The starting design is a 64-residue minibinder that rests its first and third helices against the ribosomal silencing factor RsfS from Chloroflexota.

Target sequence: MLEHINNTTNNSASDAARLTLDVASEKNATDIILMDMRSVCSFTDYFVVATAESRRQMQALVDDIDDTLRKLGTKPNHIEGTTEGGWILLDYVDFIVHVFSPEERDNYQIERYWRNAPVIFKIQ

Starting binder: QEEEEEREIAHEVMQLLDELFENQDPDDPKTKEIVKKIEEKLPQMEHSYPKKKVFEEILKQLMQ

Every structure here is a computer model, so read each effect on binding as a prediction, not a measurement.

The binder's first helix runs from Glu3, beside the target's Gly81 and Thr82, past a helical patch containing Glu104 and Tyr108, to a salt bridge between binder Asp18 and target Arg112. The third helix crosses the target's strand residues Glu80, Trp87 and Leu89 and reaches loops carrying Phe43, Tyr113 and Trp114. Each design below makes one or more swaps in the incumbent, the best binder so far, and is compared with it.

Q: What happens with V54F, in the binder's third helix?

A: The calculation strongly disfavors it. Val54 only grazes the target's Phe43, Phe47, Leu89, His98 and Trp114, whereas phenylalanine presses against Phe47, Trp87, His98, Ile110 and Trp114. Along the first helix, Met14 shifts from target Asn107 to Tyr113, and Phe21 loses target Arg112. The ring may be too large for this hollow, nudging the rest of the binder out of place. The starting design remains the incumbent.

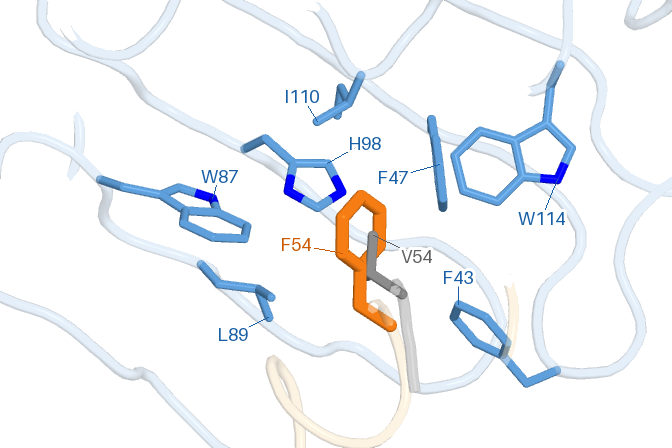
V54F, with the old side chain in gray, the new one in orange and target residues, including Phe47, Trp87, His98 and Trp114, in blue. The close-ups each come from a single predicted structure, whose polar contacts are dashed; the text follows the consensus of the predictions, so the two can differ.

Q: How does K53R, one position earlier, fare?

A: Predicted binding is essentially unchanged. Lysine and arginine both lie against the target's Phe43, and each offers a long, flexible chain with a positive tip, so they seem interchangeable here. The swap is not kept.

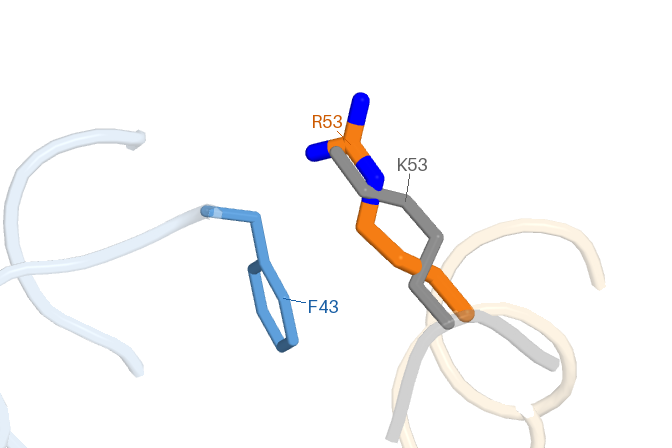
K53R beside the target's Phe43.

Q: What comes of pairing F21P in the first helix with E57P in the third?

A: The modelled interface deteriorates sharply. Phe21 lies against the target's Arg112 and Tyr113, but Pro21 has no lasting partner. Glu57 touches target Cys41, Ser42 and Phe43 and hydrogen-bonds to Ser42, while Pro57 only meets Phe43 and Trp114. Proline lacks the backbone NH that helical hydrogen bonding uses, so either swap could distort its helix. Their effects cannot be separated, and both are dropped.

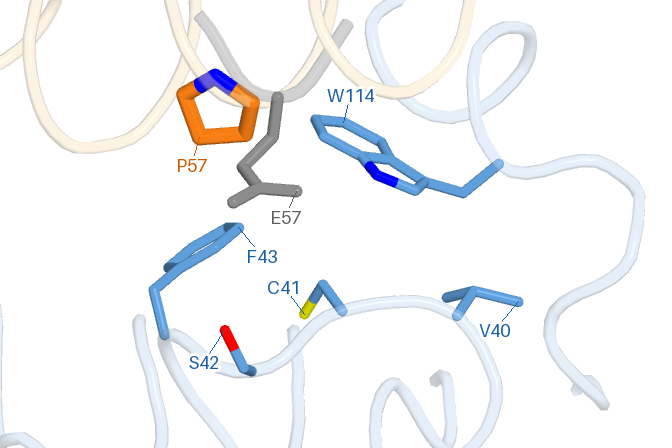
E57P with the target's Val40, Cys41, Ser42, Phe43 and Trp114.

Q: And S48D, in the loop before the third helix?

A: The calculation has no real preference. Ser48 hydrogen-bonds to the target's Glu80, whereas aspartate just brushes His78. Meanwhile, binder Tyr49 comes against Glu80 and Pro50 reaches target Asp91, which may offset the lost bond. The incumbent stays.

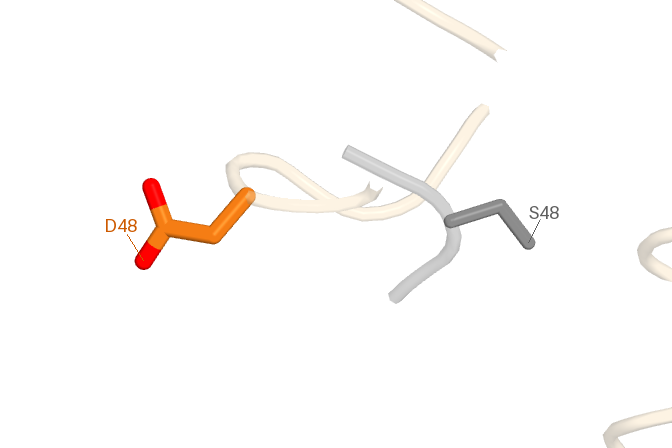
S48D, with the old binder overlaid on the new pose and no target residue near enough to draw.

Q: What does K51H do, near the start of the third helix?

A: It underperforms in silico. Lys51 lies along the target's Glu80, Trp87 and Leu89 and hydrogen-bonds to the Trp87 backbone. Histidine keeps those neighbors but not the bond, and binder Ser48 also loses its bond to Glu80. A rigid ring may fit this spot less comfortably than a slender chain. Lys51 is retained.

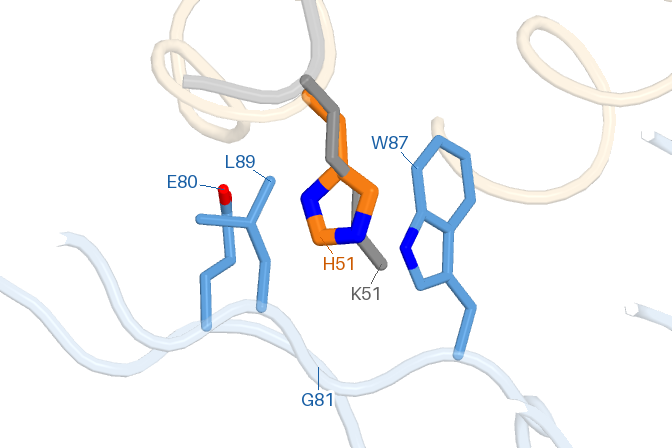
K51H among the target's Glu80, Gly81, Trp87 and Leu89.

Q: How does the third helix respond to F55W?

A: Predicted binding is greatly reduced. Phenylalanine and tryptophan both sit against the target's Trp87 and Tyr108, so the contacts alone do not explain the drop. Possibly the space suits a single ring and the larger indole strains the fit. The swap is discarded.

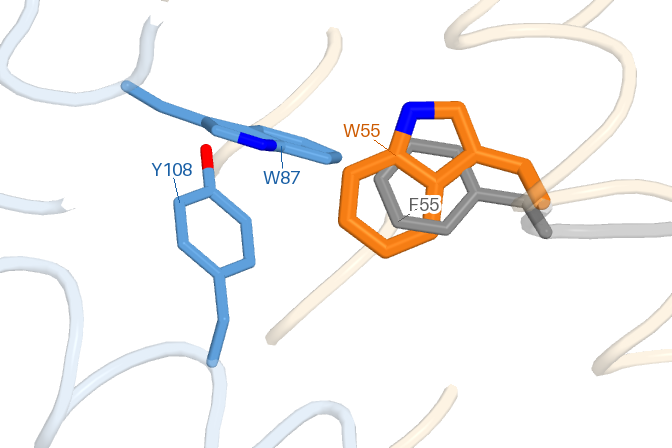
F55W with the target's Trp87 and Tyr108.

Q: What about Q61M, near the binder's C-terminus?

A: The design performs about like the incumbent in silico. Gln61 rests on the target's Trp114 and hydrogen-bonds to the backbone of Val40. Methionine keeps the Trp114 contact but has no amide for that bond, which therefore seems to add little. Glutamine stays.

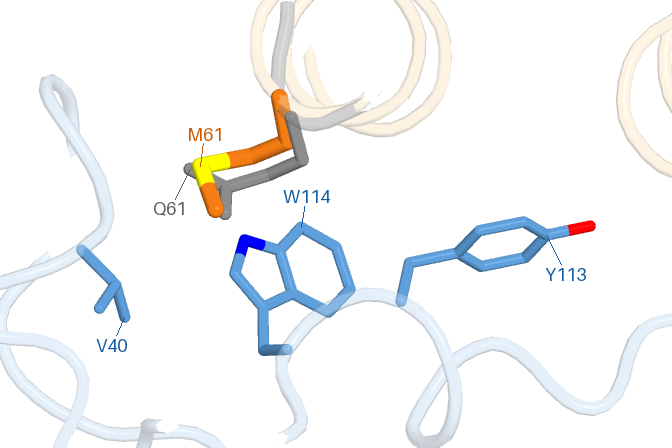
Q61M near the target's Val40, Tyr113 and Trp114.

Q: What is the effect of E3Y, at the start of the first helix?

A: The modelled interface improves. Glu3 touches the target's Gly81 and Thr82, while tyrosine settles against Glu80. The swap removes a negative charge near an acidic target residue and supplies a broad ring to lie against it, and either change could account for the gain. The design with Tyr3 becomes the incumbent.

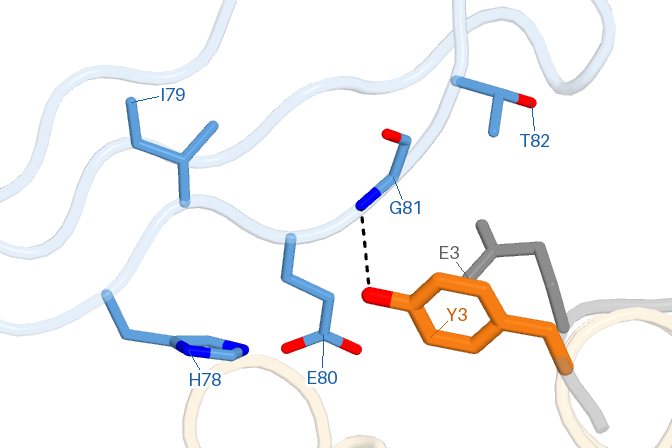
E3Y beside the target stretch from His78 to Thr82, including Glu80.

Q: How do K51R and K53R behave together in the third helix?

A: The pair is predicted to destabilize the complex. Arg53 meets the target's Phe43 just as lysine does. Arg51 still touches target Trp87 and gains a backbone hydrogen bond with Glu80, but gives up lysine's Leu89 contact and its bond to the Trp87 backbone. New hydrogen bonds from binder Tyr3 and Arg7 do not make up the difference. Since K53R alone was neutral in the starting design, suspicion falls on position 51, where arginine's wide tip, like histidine's ring, may sit awkwardly. Neither swap is kept.

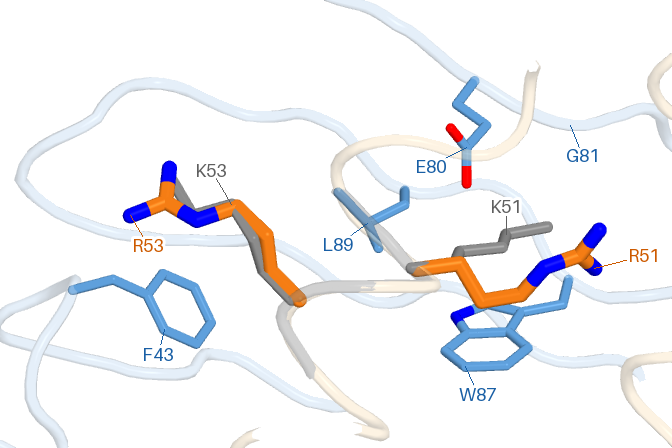
K51R and K53R with the target's Phe43, Glu80, Trp87 and Leu89.

Q: What follows from Q1S at the N-terminus together with P50L in the third helix?

A: This design outperforms the incumbent in silico. Neither residue at position 1 holds on to the target. Pro50 touches the target's His78 and Leu89, while leucine also reaches Glu80 and Asp91 and makes a backbone hydrogen bond with Glu80. Unlike proline, leucine has a free backbone NH, and its side chain can cover more of the strands.

Elsewhere, binder Arg7 gains a salt bridge with target Glu104 and a bond to the Gly85 backbone, while Lys51 and Gln61 lose their bonds to the Trp87 and Val40 backbones. The contacts point toward Leu50, though neither swap is tested alone. Both join Tyr3 in the new incumbent.

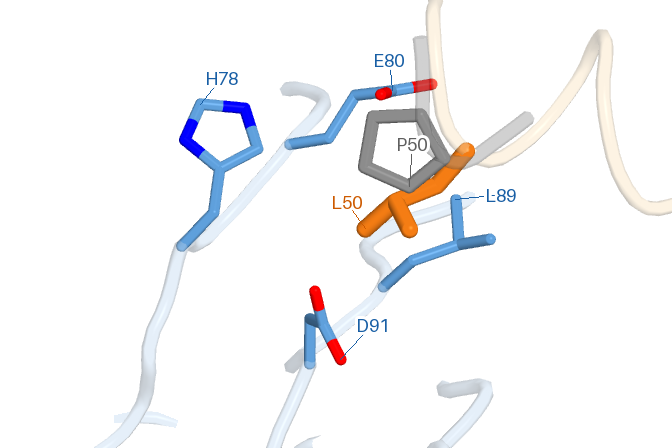
P50L with the target's His78, Glu80, Leu89 and Asp91.

Q: What happens at position 55 with F55T?

A: The modelled complex is destabilized by a wide margin. Phe55 lies against the target's Trp87 and Tyr108, and the small, polar threonine keeps hold of neither. Binder Ala10 and His11 also lose interactions with Tyr108. Taken with F55W, this suggests a site closely matched to phenylalanine, which stays.

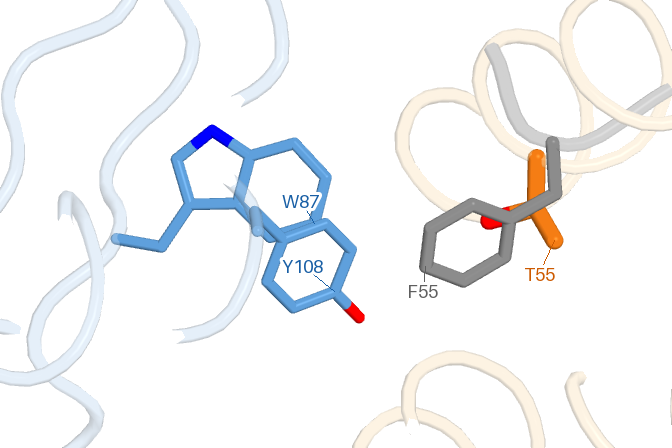
F55T with the target's Trp87 and Tyr108.

Q: How does E57S fare, farther along that helix?

A: Predicted binding holds about level. In the incumbent, Glu57 touches the target's Cys41, Ser42, Phe43 and Trp114 and hydrogen-bonds to both the backbone and side chain of Ser42. Serine keeps Phe43 and hydrogen-bonds to Trp114 instead. The Ser42 bonds look dispensable, perhaps because water can satisfy the same groups. The swap is not adopted.

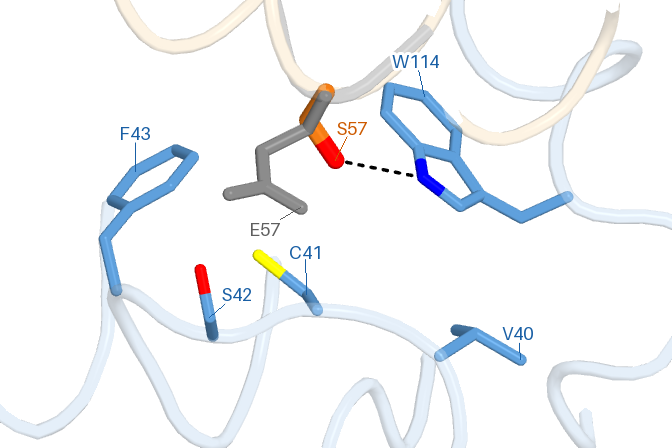
E57S beside the target's Cys41, Ser42, Phe43 and Trp114.

Q: What does K51A do to the current incumbent?

A: It is neither favored nor disfavored by the calculation. Alanine loses lysine's contact with the target's Leu89, but still touches Trp87 and keeps the backbone hydrogen bond with Glu80. In this background, lysine's length and charge appear unnecessary, consistent with histidine and arginine suffering from their shape. The incumbent stands.

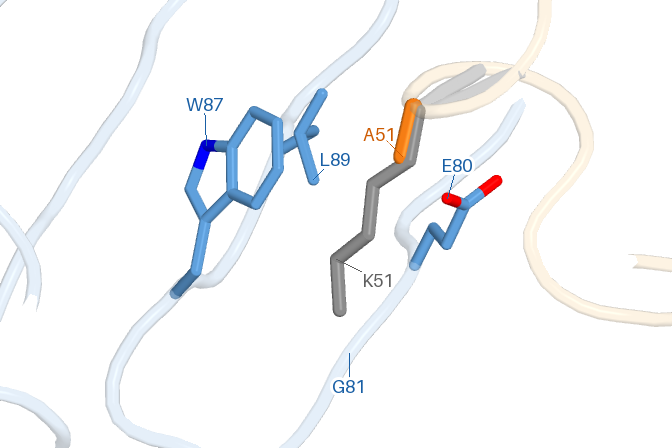
K51A among the target's Glu80, Gly81, Trp87 and Leu89.

Q: And if K53R is combined with E57S?

A: The modelled interface is about as good as before. Arg53 takes over lysine's contact with the target's Phe43. Ser57 also touches Phe43, but has none of glutamate's interactions with Cys41, Ser42 or Trp114. Even without the serine bond to Trp114 there is no clear penalty, suggesting that polar bonds at position 57 matter little. Neither swap is carried forward.

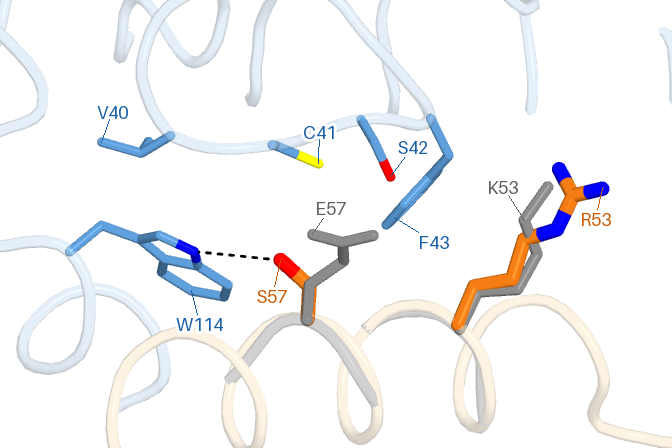
E57S and K53R near the target's Cys41, Ser42, Phe43 and Trp114.

Q: What results from K30E, in the second helix, alongside K51A?

A: Predicted binding barely moves. Position 30 stays clear of the target with either charge. Ala51 again keeps the target's Trp87 and the backbone bond with Glu80 while losing Leu89. A hydrogen bond appears between binder Gln24 and target Arg115, with no evident benefit. The incumbent is unchanged.

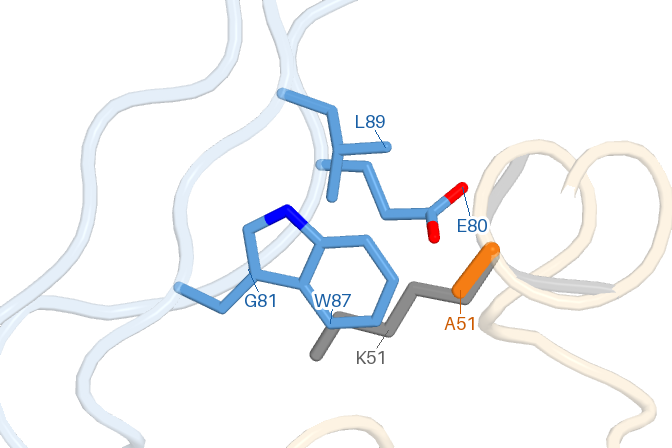
K51A with the target's Glu80, Gly81, Trp87 and Leu89.

Q: How does K53R alone fare now that Ser1, Tyr3 and Leu50 are present?

A: The calculation finds little to choose between the two designs. Arginine and lysine each rest against the target's Phe43, as in the starting background, so the type of basic tip again seems unimportant. Lys53 remains.

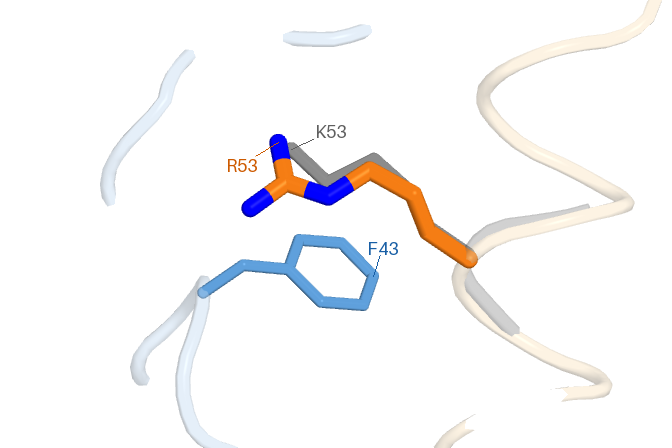
K53R next to the target's Phe43.

Q: What about L62N, at the end of the third helix?

A: Predicted binding is reduced. Leu62 lies against the target's Tyr113, while asparagine finds no lasting partner, and binder Phe21 loses its contact with target Arg112. A polar amide is probably a poor substitute for leucine's hydrophobic surface against the tyrosine ring. Leucine is kept.

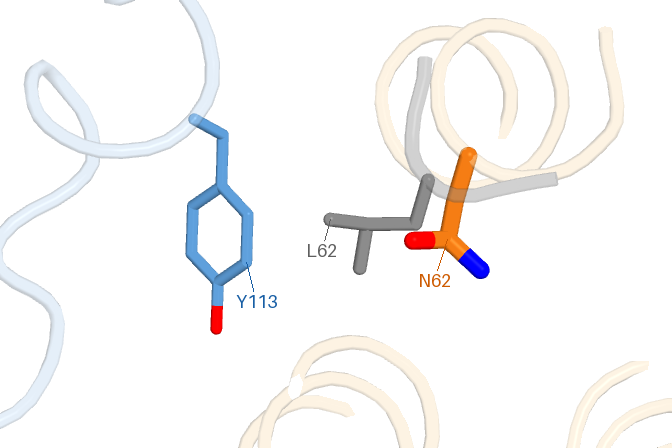
L62N beside the target's Tyr113.

The best design overall carries Q1S, E3Y and P50L. It far outperforms the start in silico, and its interface is modelled with confidence.

Final binder: SEYEEEREIAHEVMQLLDELFENQDPDDPKTKEIVKKIEEKLPQMEHSYLKKKVFEEILKQLMQ

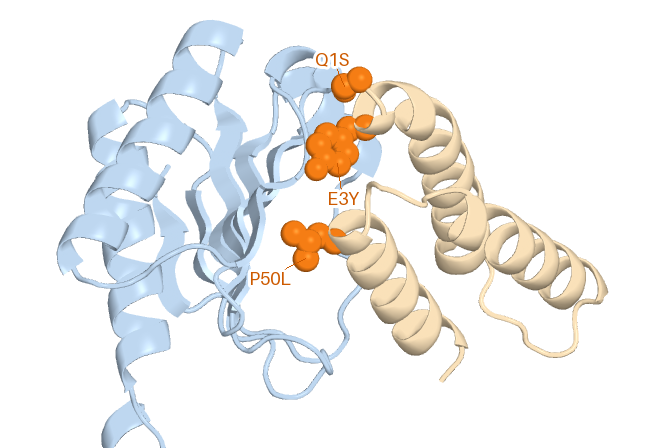
The final complex, with the target in pale blue, the binder in pale orange and side chains that differ from the start as orange spheres.

For this target, the predictions favor well-fitted nonpolar side chains against its aromatic surface. Binder position 55 does best with phenylalanine against the target's Trp87 and Tyr108, position 54 with a compact valine, and position 62 with leucine against Tyr113. Binder Met14, Phe21 and Ile58 also cover this surface, and Arg7 and Asp18 form salt bridges with target Glu104 and Arg112, though none of these is tested alone.

Around the target's Glu80, the predictions favor tyrosine over glutamate at binder position 3 and, in a design that also carries Ser1, leucine over proline at 50. They allow lysine or alanine at 51, lysine or arginine at 53, glutamate or serine at 57, and glutamine or methionine at 61. They argue against a large ring at 54, tryptophan or threonine at 55, histidine and probably arginine at 51, asparagine at 62, and prolines placed together at 21 and 57.